Mutating a nanobody against a peptidase

The starting design was a 124-residue nanobody whose CDR3 lay across a largely helical surface of the target, a peptidase. Structures and outcomes were computed rather than measured, with every verdict on binding drawn from a predicted interface.

Target sequence: MKRYQVTELFQLAKKVYPMLNNCNITIKETNEFSCIVEGNNTYTVTYTNDLGLKHDYYFNNICSYLQDKFKFKDGVKMVKEFELIFSFLHEVGHIINMNKVVNESVYYSNFKNAVYTSQKQAFKTYREIPTESLADASAIEIMSKCNAEIYSMFNNMSI

Starting nanobody: QVQLVESGGGLVQPGGSLRLSCAASGFLPGIDDLAWFRQAPGKEREGVSWLNRSSGSPTYVDSVKDRFTISRHNANNTVYLQMNMLKPEDTAIYYCAAVQFRGPNRYTGVAIYWGQGTQVTVSS

A model of the two together, with the target as the first chain:
């Protein structure tokens, strides 16, 4: 994803969730996807184009997860960048859903146990943590409502 | 960067014992658990035993409970796995791992740093 594409993705997120206009959000390219709370209504969202830490088994399962959750408009197809697009919009989803979850300690305990069980179970239980699930839902909502714009934006990079 | 080096694998008869060692070096302050995983042929890599770094509390999967003991040497960040009463089903590559739980608001909830692995073969 080029910097201008990330900026346009964020504008699409604002169209779907206008509350984002009331936030002071800095967007930075780093080596990871994250959402950092800097202060009162102030956040840093980070993105990457290179998940060089491929010892992290979560990245390889996101494509399969998106195929299960996502219905494309007719004529729109999954582009390789959709994993990166989802991951960025997921981090924006944490801002959209800030303070909606009071207690998720049981879900965290289940995830920690699953890390030692299998990669598939760890992936599943992480997505089921309420703060993660809400962020996923917001990312999917943005991508669903704006799929034609997203496809057009990134289609120039691959035919 | 965390670096992990395993040793102590080999060939042993059923009912025998082995002691695996893992020398952990590099920056550890973010690491929550030091762990042993194993991968049998055709299976996913799975946890065997792990130690919480803060409490020293050990955990074991049911299949190795009362046969395997995880321990840590205080002075040199070496983690051991004492494996007693070995069975053919314990045959696997054993990996030392450093596990960091990253918490919510992250793309991934965990980072795992792997050693290269050591082969354990239990055969008559």
């Amino acid at each position: 994803m080029k910097r201008y594409q990330v900026t346009e993705l964020f504008q699409l997120a604002k169209k779907v969730y206008p509350m984002l206009n009331n936030c002071n959000i800095t967007i930075k390219e780093t080596n990871e996807f994250s959402c950092i709370v800097e202060g009162n209504n102030t956040y840093t969202v980070t993105y990457t184009n290179d998940l060089g830490l491929k010892h992290d088994y979560y990245f390889n399962n996101i494509c399969s997860y998106l195929q299960d959750k996502f219905k494309f408009k007719d004529g729109v197809k999954m582009v390789k960048e959709f994993e990166l697009i989802f991951s960025f919009l997921h981090e924006v989803g944490h801002i959209i859903n800030m303070n909606k979850v009071v207690n998720e300690s049981v879900y965290y305990s289940n995830f920690k146990n699953a890390v030692y069980t299998s990669q598939k179970q760890a992936f599943k239980t992480y997505r089921e943590i309420p703060t993660e699930s809400l962020a996923d839902a917001s990312a999917i909502e943005i991508m669903s409502k704006c799929n034609a714009e997203i496809y057009s934006m990134f289609n120039n990079m691959s035919i | 960067q965390v670096q992990l080096v395993e040793s102590g694998g080999g060939l042993v008869q059923p009912g025998g014992s082995l002691r695996l060692s893992c020398a952990a070096s590099g920056f550890l302050p973010g690491i929550d658990d030091l762990a042993w995983f194993r991968q049998a042929p055709g299976k996913e890599r799975e946890g065997v035993s792990w130690l919480n770094r803060s409490s020293g509390s050990p955990t074991y999967v049911d299949s190795v409970k009362d046969r395997f003991t995880i321990s840590r040497h205080n002075a040199n960040n070496t983690v051991y796995l004492q494996m007693n009463m070995l069975k053919p089903e314990d045959t696997a590559i054993y990996y030392c791992a450093a596990v960091q739980f990253r918490g919510p608001n992250r793309y991934t909830g965990v980072a795992i740093y792997w050693g290269q692995g050591t082969q354990v073969t239990v055969s008559s």

Numbering runs sequentially along each chain, not by an antibody scheme. Binder D33, F37, W50 and V99 surrounded target Y116, which also hydrogen-bonded to binder D33 and, backbone to backbone, to G47. In CDR3, F101 rested on target F111, K112 and V115, while R102 and R106 formed salt bridges with target E32. Each candidate was made from, and compared with, the best design so far, called the template. All mutations were in the binder.

Candidate 1. The Y107L variant was predicted to bind about as well as the template. In CDR3, tyrosine had packed against target F59, I62 and S87. Leucine met F33, S87 and H90 instead, keeping the backbone hydrogen bond to target E91 and adding one to R127. The exchange seemed to balance out, and the template stayed.

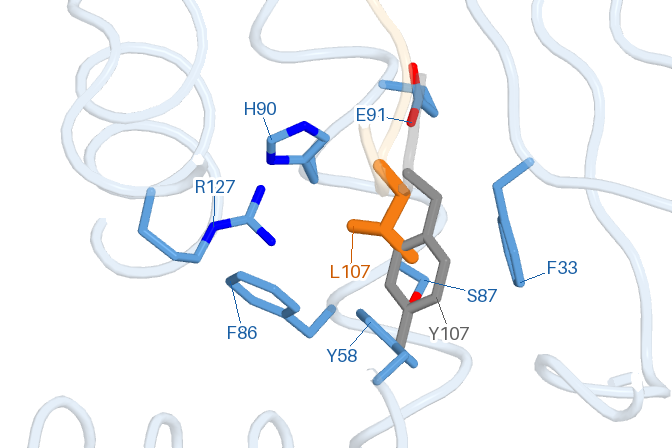
Y107L near target F33, S87, H90, E91 and R127, with the old side chain gray, the new one orange and target residues blue. Only one of the repeated predictions is pictured each time, with dashes for its possible hydrogen bonds; the description keeps to bonds found in a majority of the models.

Candidate 2. Y107P enhanced predicted binding. Proline, which has no amide hydrogen, gave up the backbone bond to target E91 but made one to R127 and nestled against F33, Y58, S87, H90 and E91. Binder N105 gained a backbone pairing with target C35, and binder R106 a bond to H90, though binder V110 left target Y58. The rigid ring may have set the loop in a better-fitting shape. This became the template.

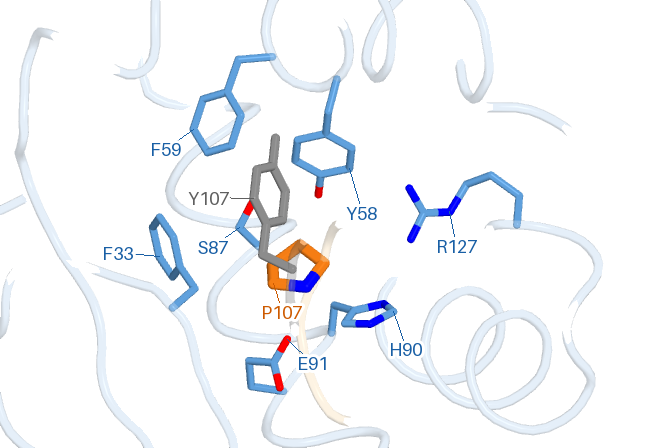
Y107P among target F33, Y58, S87, H90, E91 and R127.

Candidate 3. With A111K in place, the binder plausibly bound the same in the model. Neither alanine nor lysine at this CDR3 position held a steady contact with the target, so the added charge apparently had no partner. The mutation was set aside.

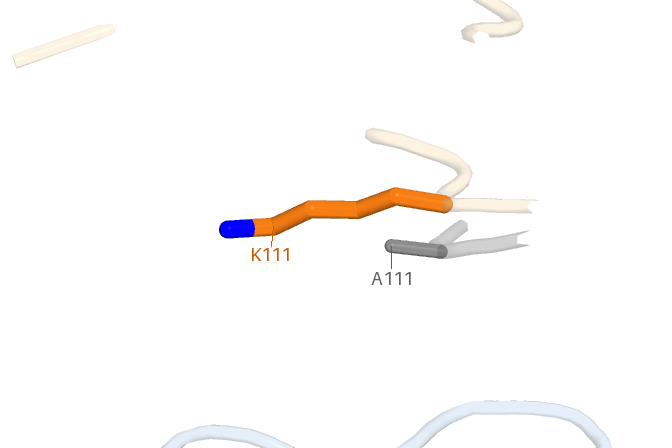
A111K, with no target residue close enough to draw.

Candidate 4. The R53N, N105Y, A111K variant was a stronger predicted binder. Binder positions 53, in CDR2, and 111 made no lasting target contact before or after. At CDR3 position 105, tyrosine lost asparagine's hydrogen bond to target H94 but kept the backbone bonds to C35 and E132, and extended the packing from C35 and H94 to M98 and T131. That broader surface was a possible explanation, although N105Y was not tested alone. All three mutations entered the template.

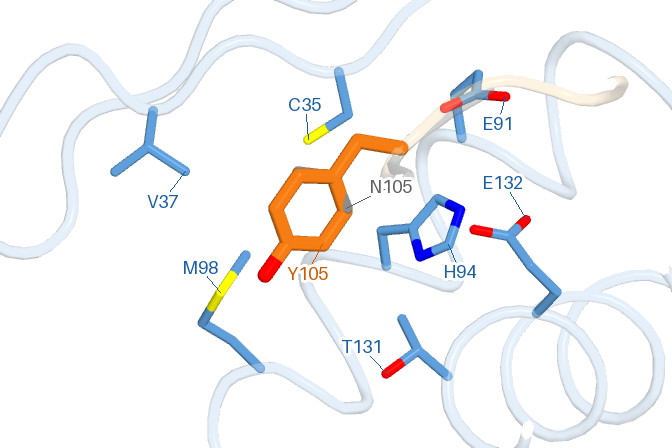
N105Y beside target C35, H94, M98, T131 and E132.

Candidate 5. Y105D diminished predicted binding. Aspartate retained only the backbone pairing with target C35, losing the packing on C35, H94, M98 and T131 and the bond to E132. A short acid probably covered this patch poorly and may have been repelled by nearby glutamates. New backbone bonds from binder G103 and P104 to target Y126 and H94, respectively, did not compensate, and Y105 stayed.

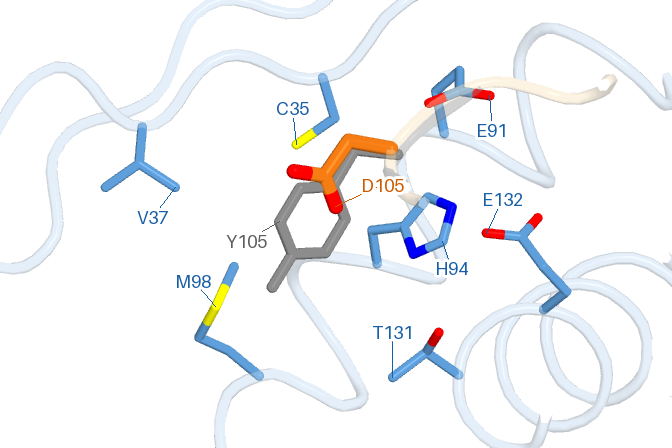
Y105D near target C35, E91, H94, M98 and E132.

Candidate 6. Carrying Y105S, P107F and T108Y, the binder was expected to bind worse. Serine only grazed target C35, and phenylalanine kept none of proline's contacts. At binder position 108, also in CDR3, threonine had rested on target Y58, whereas tyrosine merely brushed Y126. This stretch of loop appeared to have loosened, but no single mutation could be blamed. None was kept.

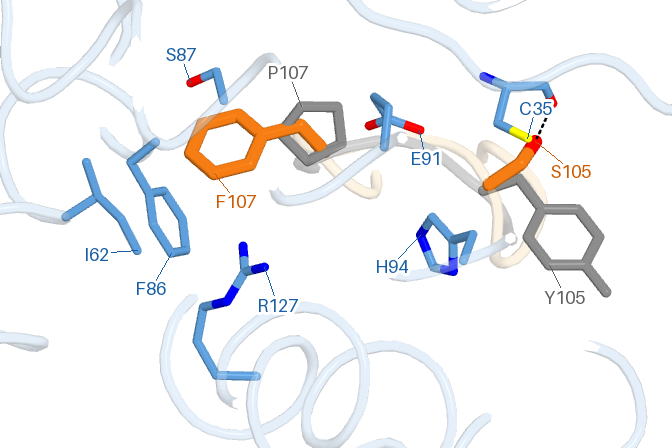
P107F and Y105S, with target C35, I62, F86, S87, E91 and H94.

Candidate 7. The D33Y, Y105W, R106P variant was a far weaker predicted binder and was discarded. The model could not place it reliably, so its contacts were unknown. The mutations removed the CDR1 aspartate bonded to target Y116, enlarged the ring that had lain on H94 and M98, and took away a salt bridge to E32. Any of these could have contributed.

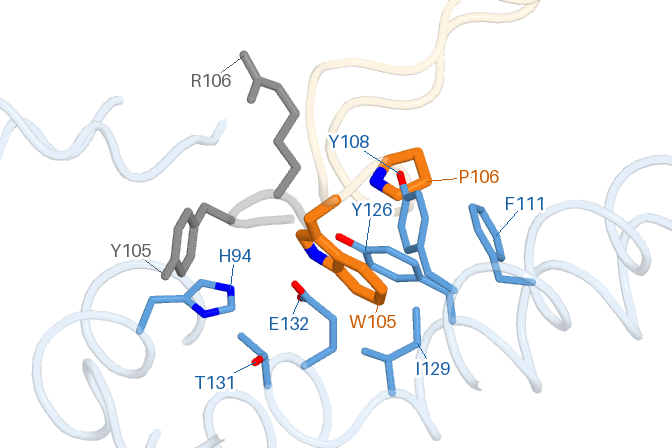
Y105W and R106P laid onto the template's pose, near target H94, Y108, F111, Y126 and E132.

Candidate 8. Together, W50F, F101Q and Y105L sharply reduced predicted binding, leaving no trustworthy pose. The original aromatics had covered target Y116, the F111/K112/V115 patch and the C35/H94/M98 patch, respectively. Shrinking them, and making one polar, may have removed too much nonpolar surface at once. The template was unchanged.

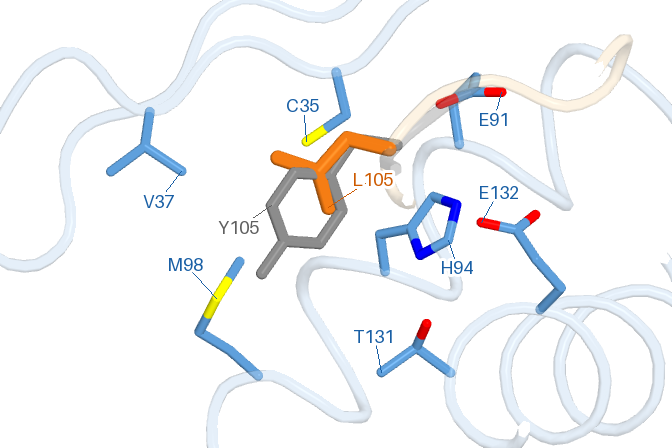
Y105L near target C35, H94, M98 and T131.

Candidate 9. With T108Y alone, the binder plausibly bound better, according to the prediction. Threonine had packed only on target Y58. Tyrosine kept that contact, reached F111, A122, F123 and Y126, and hydrogen-bonded to the F123 backbone, while binder P107 gained packing on target H90. A large ring with a polar tip seemed well suited to this aromatic pocket. The same mutation had been in candidate 6, where its altered neighbors probably kept it from settling. This became the template.

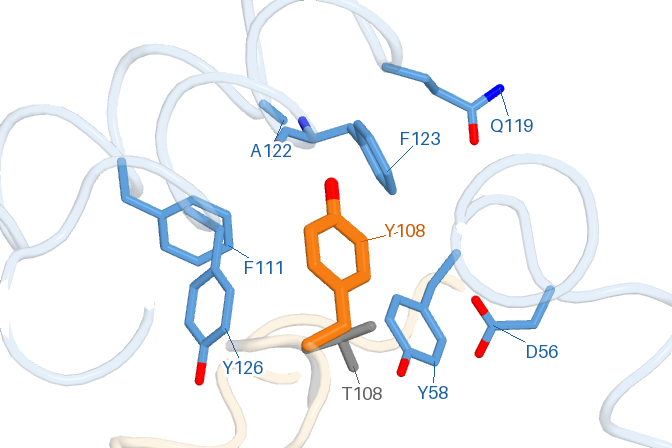
T108Y among target Y58, F111, A122, F123 and Y126.

Candidate 10. The I112R variant was predicted to be a weaker binder. Isoleucine, late in CDR3, had skimmed target V115, and arginine made only glancing contact with V115, S118, Q119 and A122. Meanwhile binder Y108 gained target F59 but lost F111, A122 and its bond to F123. The long, charged side chain may have unsettled that pocket, and I112 was retained.

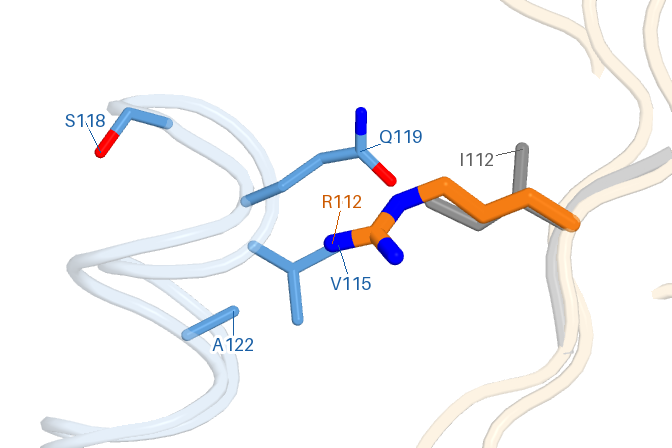
I112R near target V115, S118, Q119 and A122.

Candidate 11. Combining W50E, F101Q and P107S greatly diminished predicted binding, and no dependable pose emerged. Charged or polar groups replaced the rings that had lain against target Y116, K112/V115 and the site around F33 and H90. Lost packing and a more flexible loop were possible causes that could not be separated. The set was dropped.

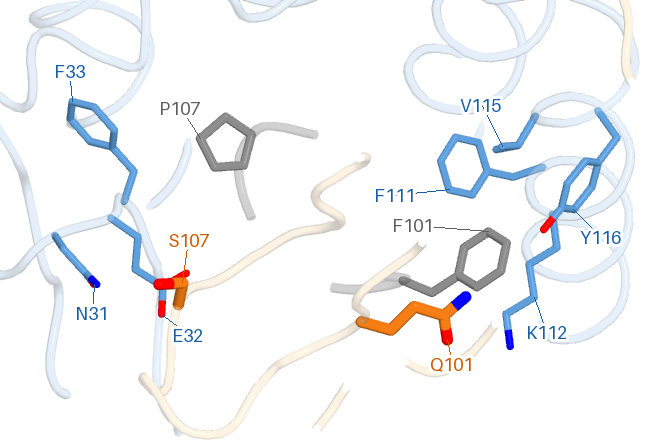
P107S and F101Q laid onto the template's pose, with target E32, F33, F111, K112 and V115.

Candidate 12. With V110L, the binder was expected to bind worse. Leucine at this CDR3 position touched target F111 and V115 just as valine had, while binder P104 lost its packing on target Y108. The extra bulk may have nudged the loop, though the contacts explained little. Valine stayed.

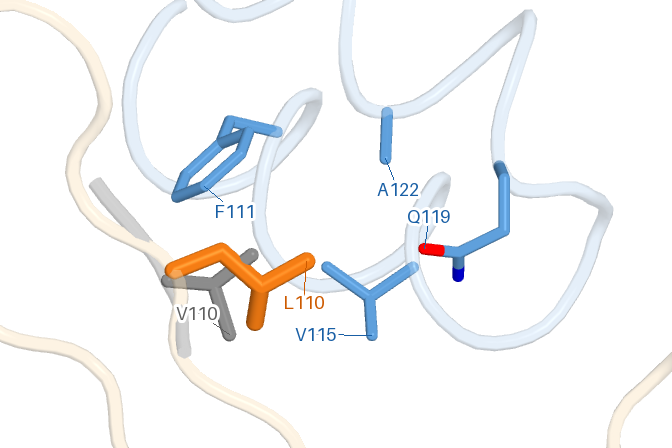
V110L beside target F111, V115, Q119 and A122.

Candidate 13. The V99I variant was about level with the template in predicted binding. Both branched side chains, at the base of CDR3, packed on target Y116. The extra carbon seemed tolerated without adding anything, and it was not adopted.

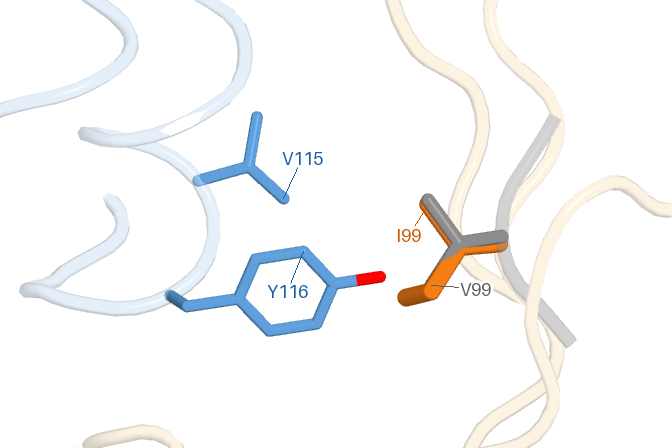
V99I beside target V115 and Y116.

Candidate 14. W50L, F101A and P104W together left predicted binding much poorer, with no reliable placement on the target. The first two cut back side chains that had covered target Y116 and K112/V115. The third put a bulky indole where proline had met target Y108. Their separate effects were unresolved, and none was carried forward.

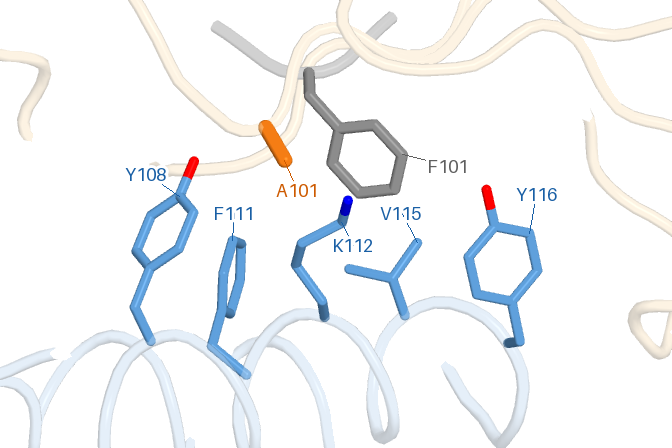
F101A near target Y108, F111, K112 and V115.

Candidate 15. With Y105I, P107L and G109T, the modelled binder bound far worse. The pose shifted: isoleucine lay on target C35 and I36 without tyrosine's backbone bonds, and leucine left proline's site for H94. Threonine, like the glycine before it, only brushed target Y126. Binder R102 also lost its salt bridge to target E32. The CDR3 shape probably could not accommodate all three changes, and the template stood.

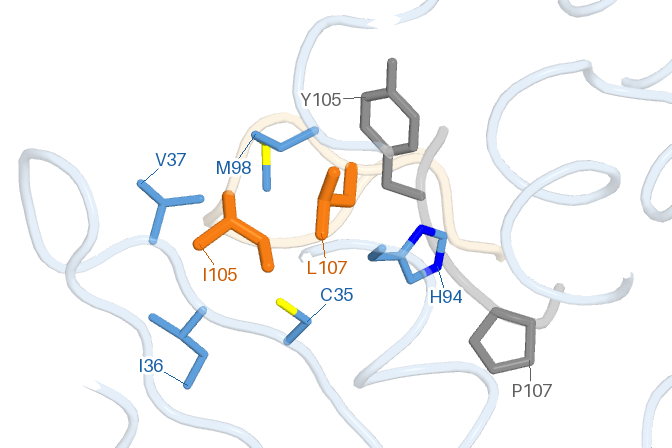
P107L and Y105I, with the old binder laid onto the new pose, near target C35, I36, H94 and M98.

Candidate 16. The A35L variant was a much weaker predicted binder. In CDR1, alanine had hardly reached target Y116. Leucine packed against it, as did binder F101, while framework E44 lost target S118. The contacts did not account for so large a drop, though crowding around Y116 was a possibility. Alanine was kept.

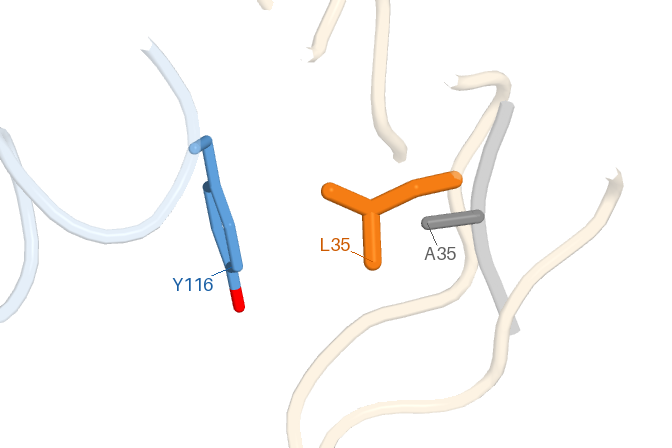
A35L beside target Y116.

Candidate 17. W50Y left predicted binding essentially unaffected. Tyrosine in CDR2 packed on target Y116 as tryptophan had, suggesting that either ring could line this site. W50 remained in the template.

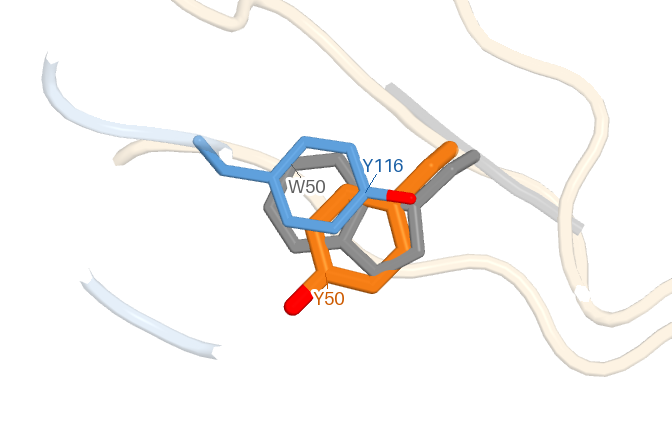
W50Y beside target Y116.

Candidate 18. With F101L, R106W and Y108F, the binder was expected to bind far worse. Leucine kept target K112 but lost V115. Tryptophan traded the E32 salt bridge and backbone bonds to H90 and Y126 for packing on F33. Phenylalanine, lacking tyrosine's hydroxyl, lost the F123 bond and only grazed Y126. Binder Y105 also came unpaired from target C35. Losing these polar anchors together may have dislodged the loop, and the candidate was dropped.

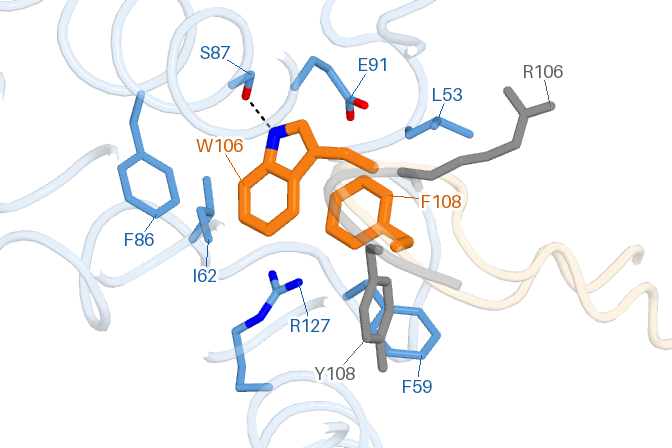
R106W and Y108F, with target F59, I62, F86, S87, E91 and R127.

The best design overall was candidate 9, carrying R53N, N105Y, Y107P, T108Y and A111K. It was predicted to bind far better than the starting design, with a confidently modelled interface.

Final nanobody: QVQLVESGGGLVQPGGSLRLSCAASGFLPGIDDLAWFRQAPGKEREGVSWLNNSSGSPTYVDSVKDRFTISRHNANNTVYLQMNMLKPEDTAIYYCAAVQFRGPYRPYGVKIYWGQGTQVTVSS

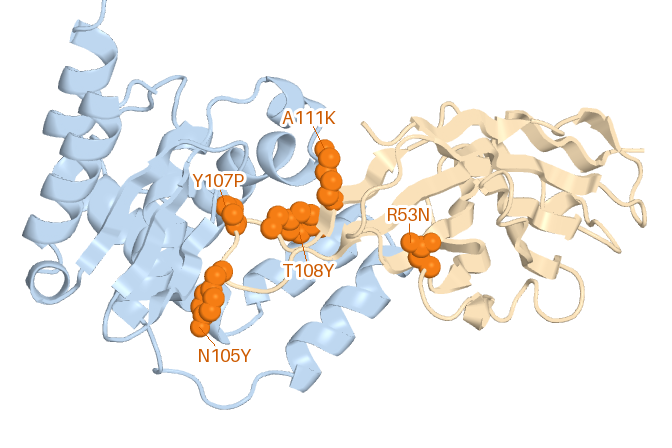
The final complex, with the target pale blue, the binder pale orange and side chains that differ from the start as orange spheres.

The predictions favored a closely fitted CDR3. Binder position 107 did best as a compact, rigid proline against target F33, Y58 and H90, and position 108 as a tyrosine reaching the pocket of target F111, F123 and Y126. Tyrosine at binder 105, covering target H94 and M98, was preferred to aspartate. The best design also kept R102 and R106 paired with target E32, and F101 on target K112 and V115, although these were never mutated singly.

Around target Y116, the predictions favored a small alanine at binder 35, accepted valine or isoleucine at 99 and tryptophan or tyrosine at 50, and retained the hydrogen bond from D33. They argued against leucine at binder 35 or 110, arginine at 112, and replacing several contacting residues at once.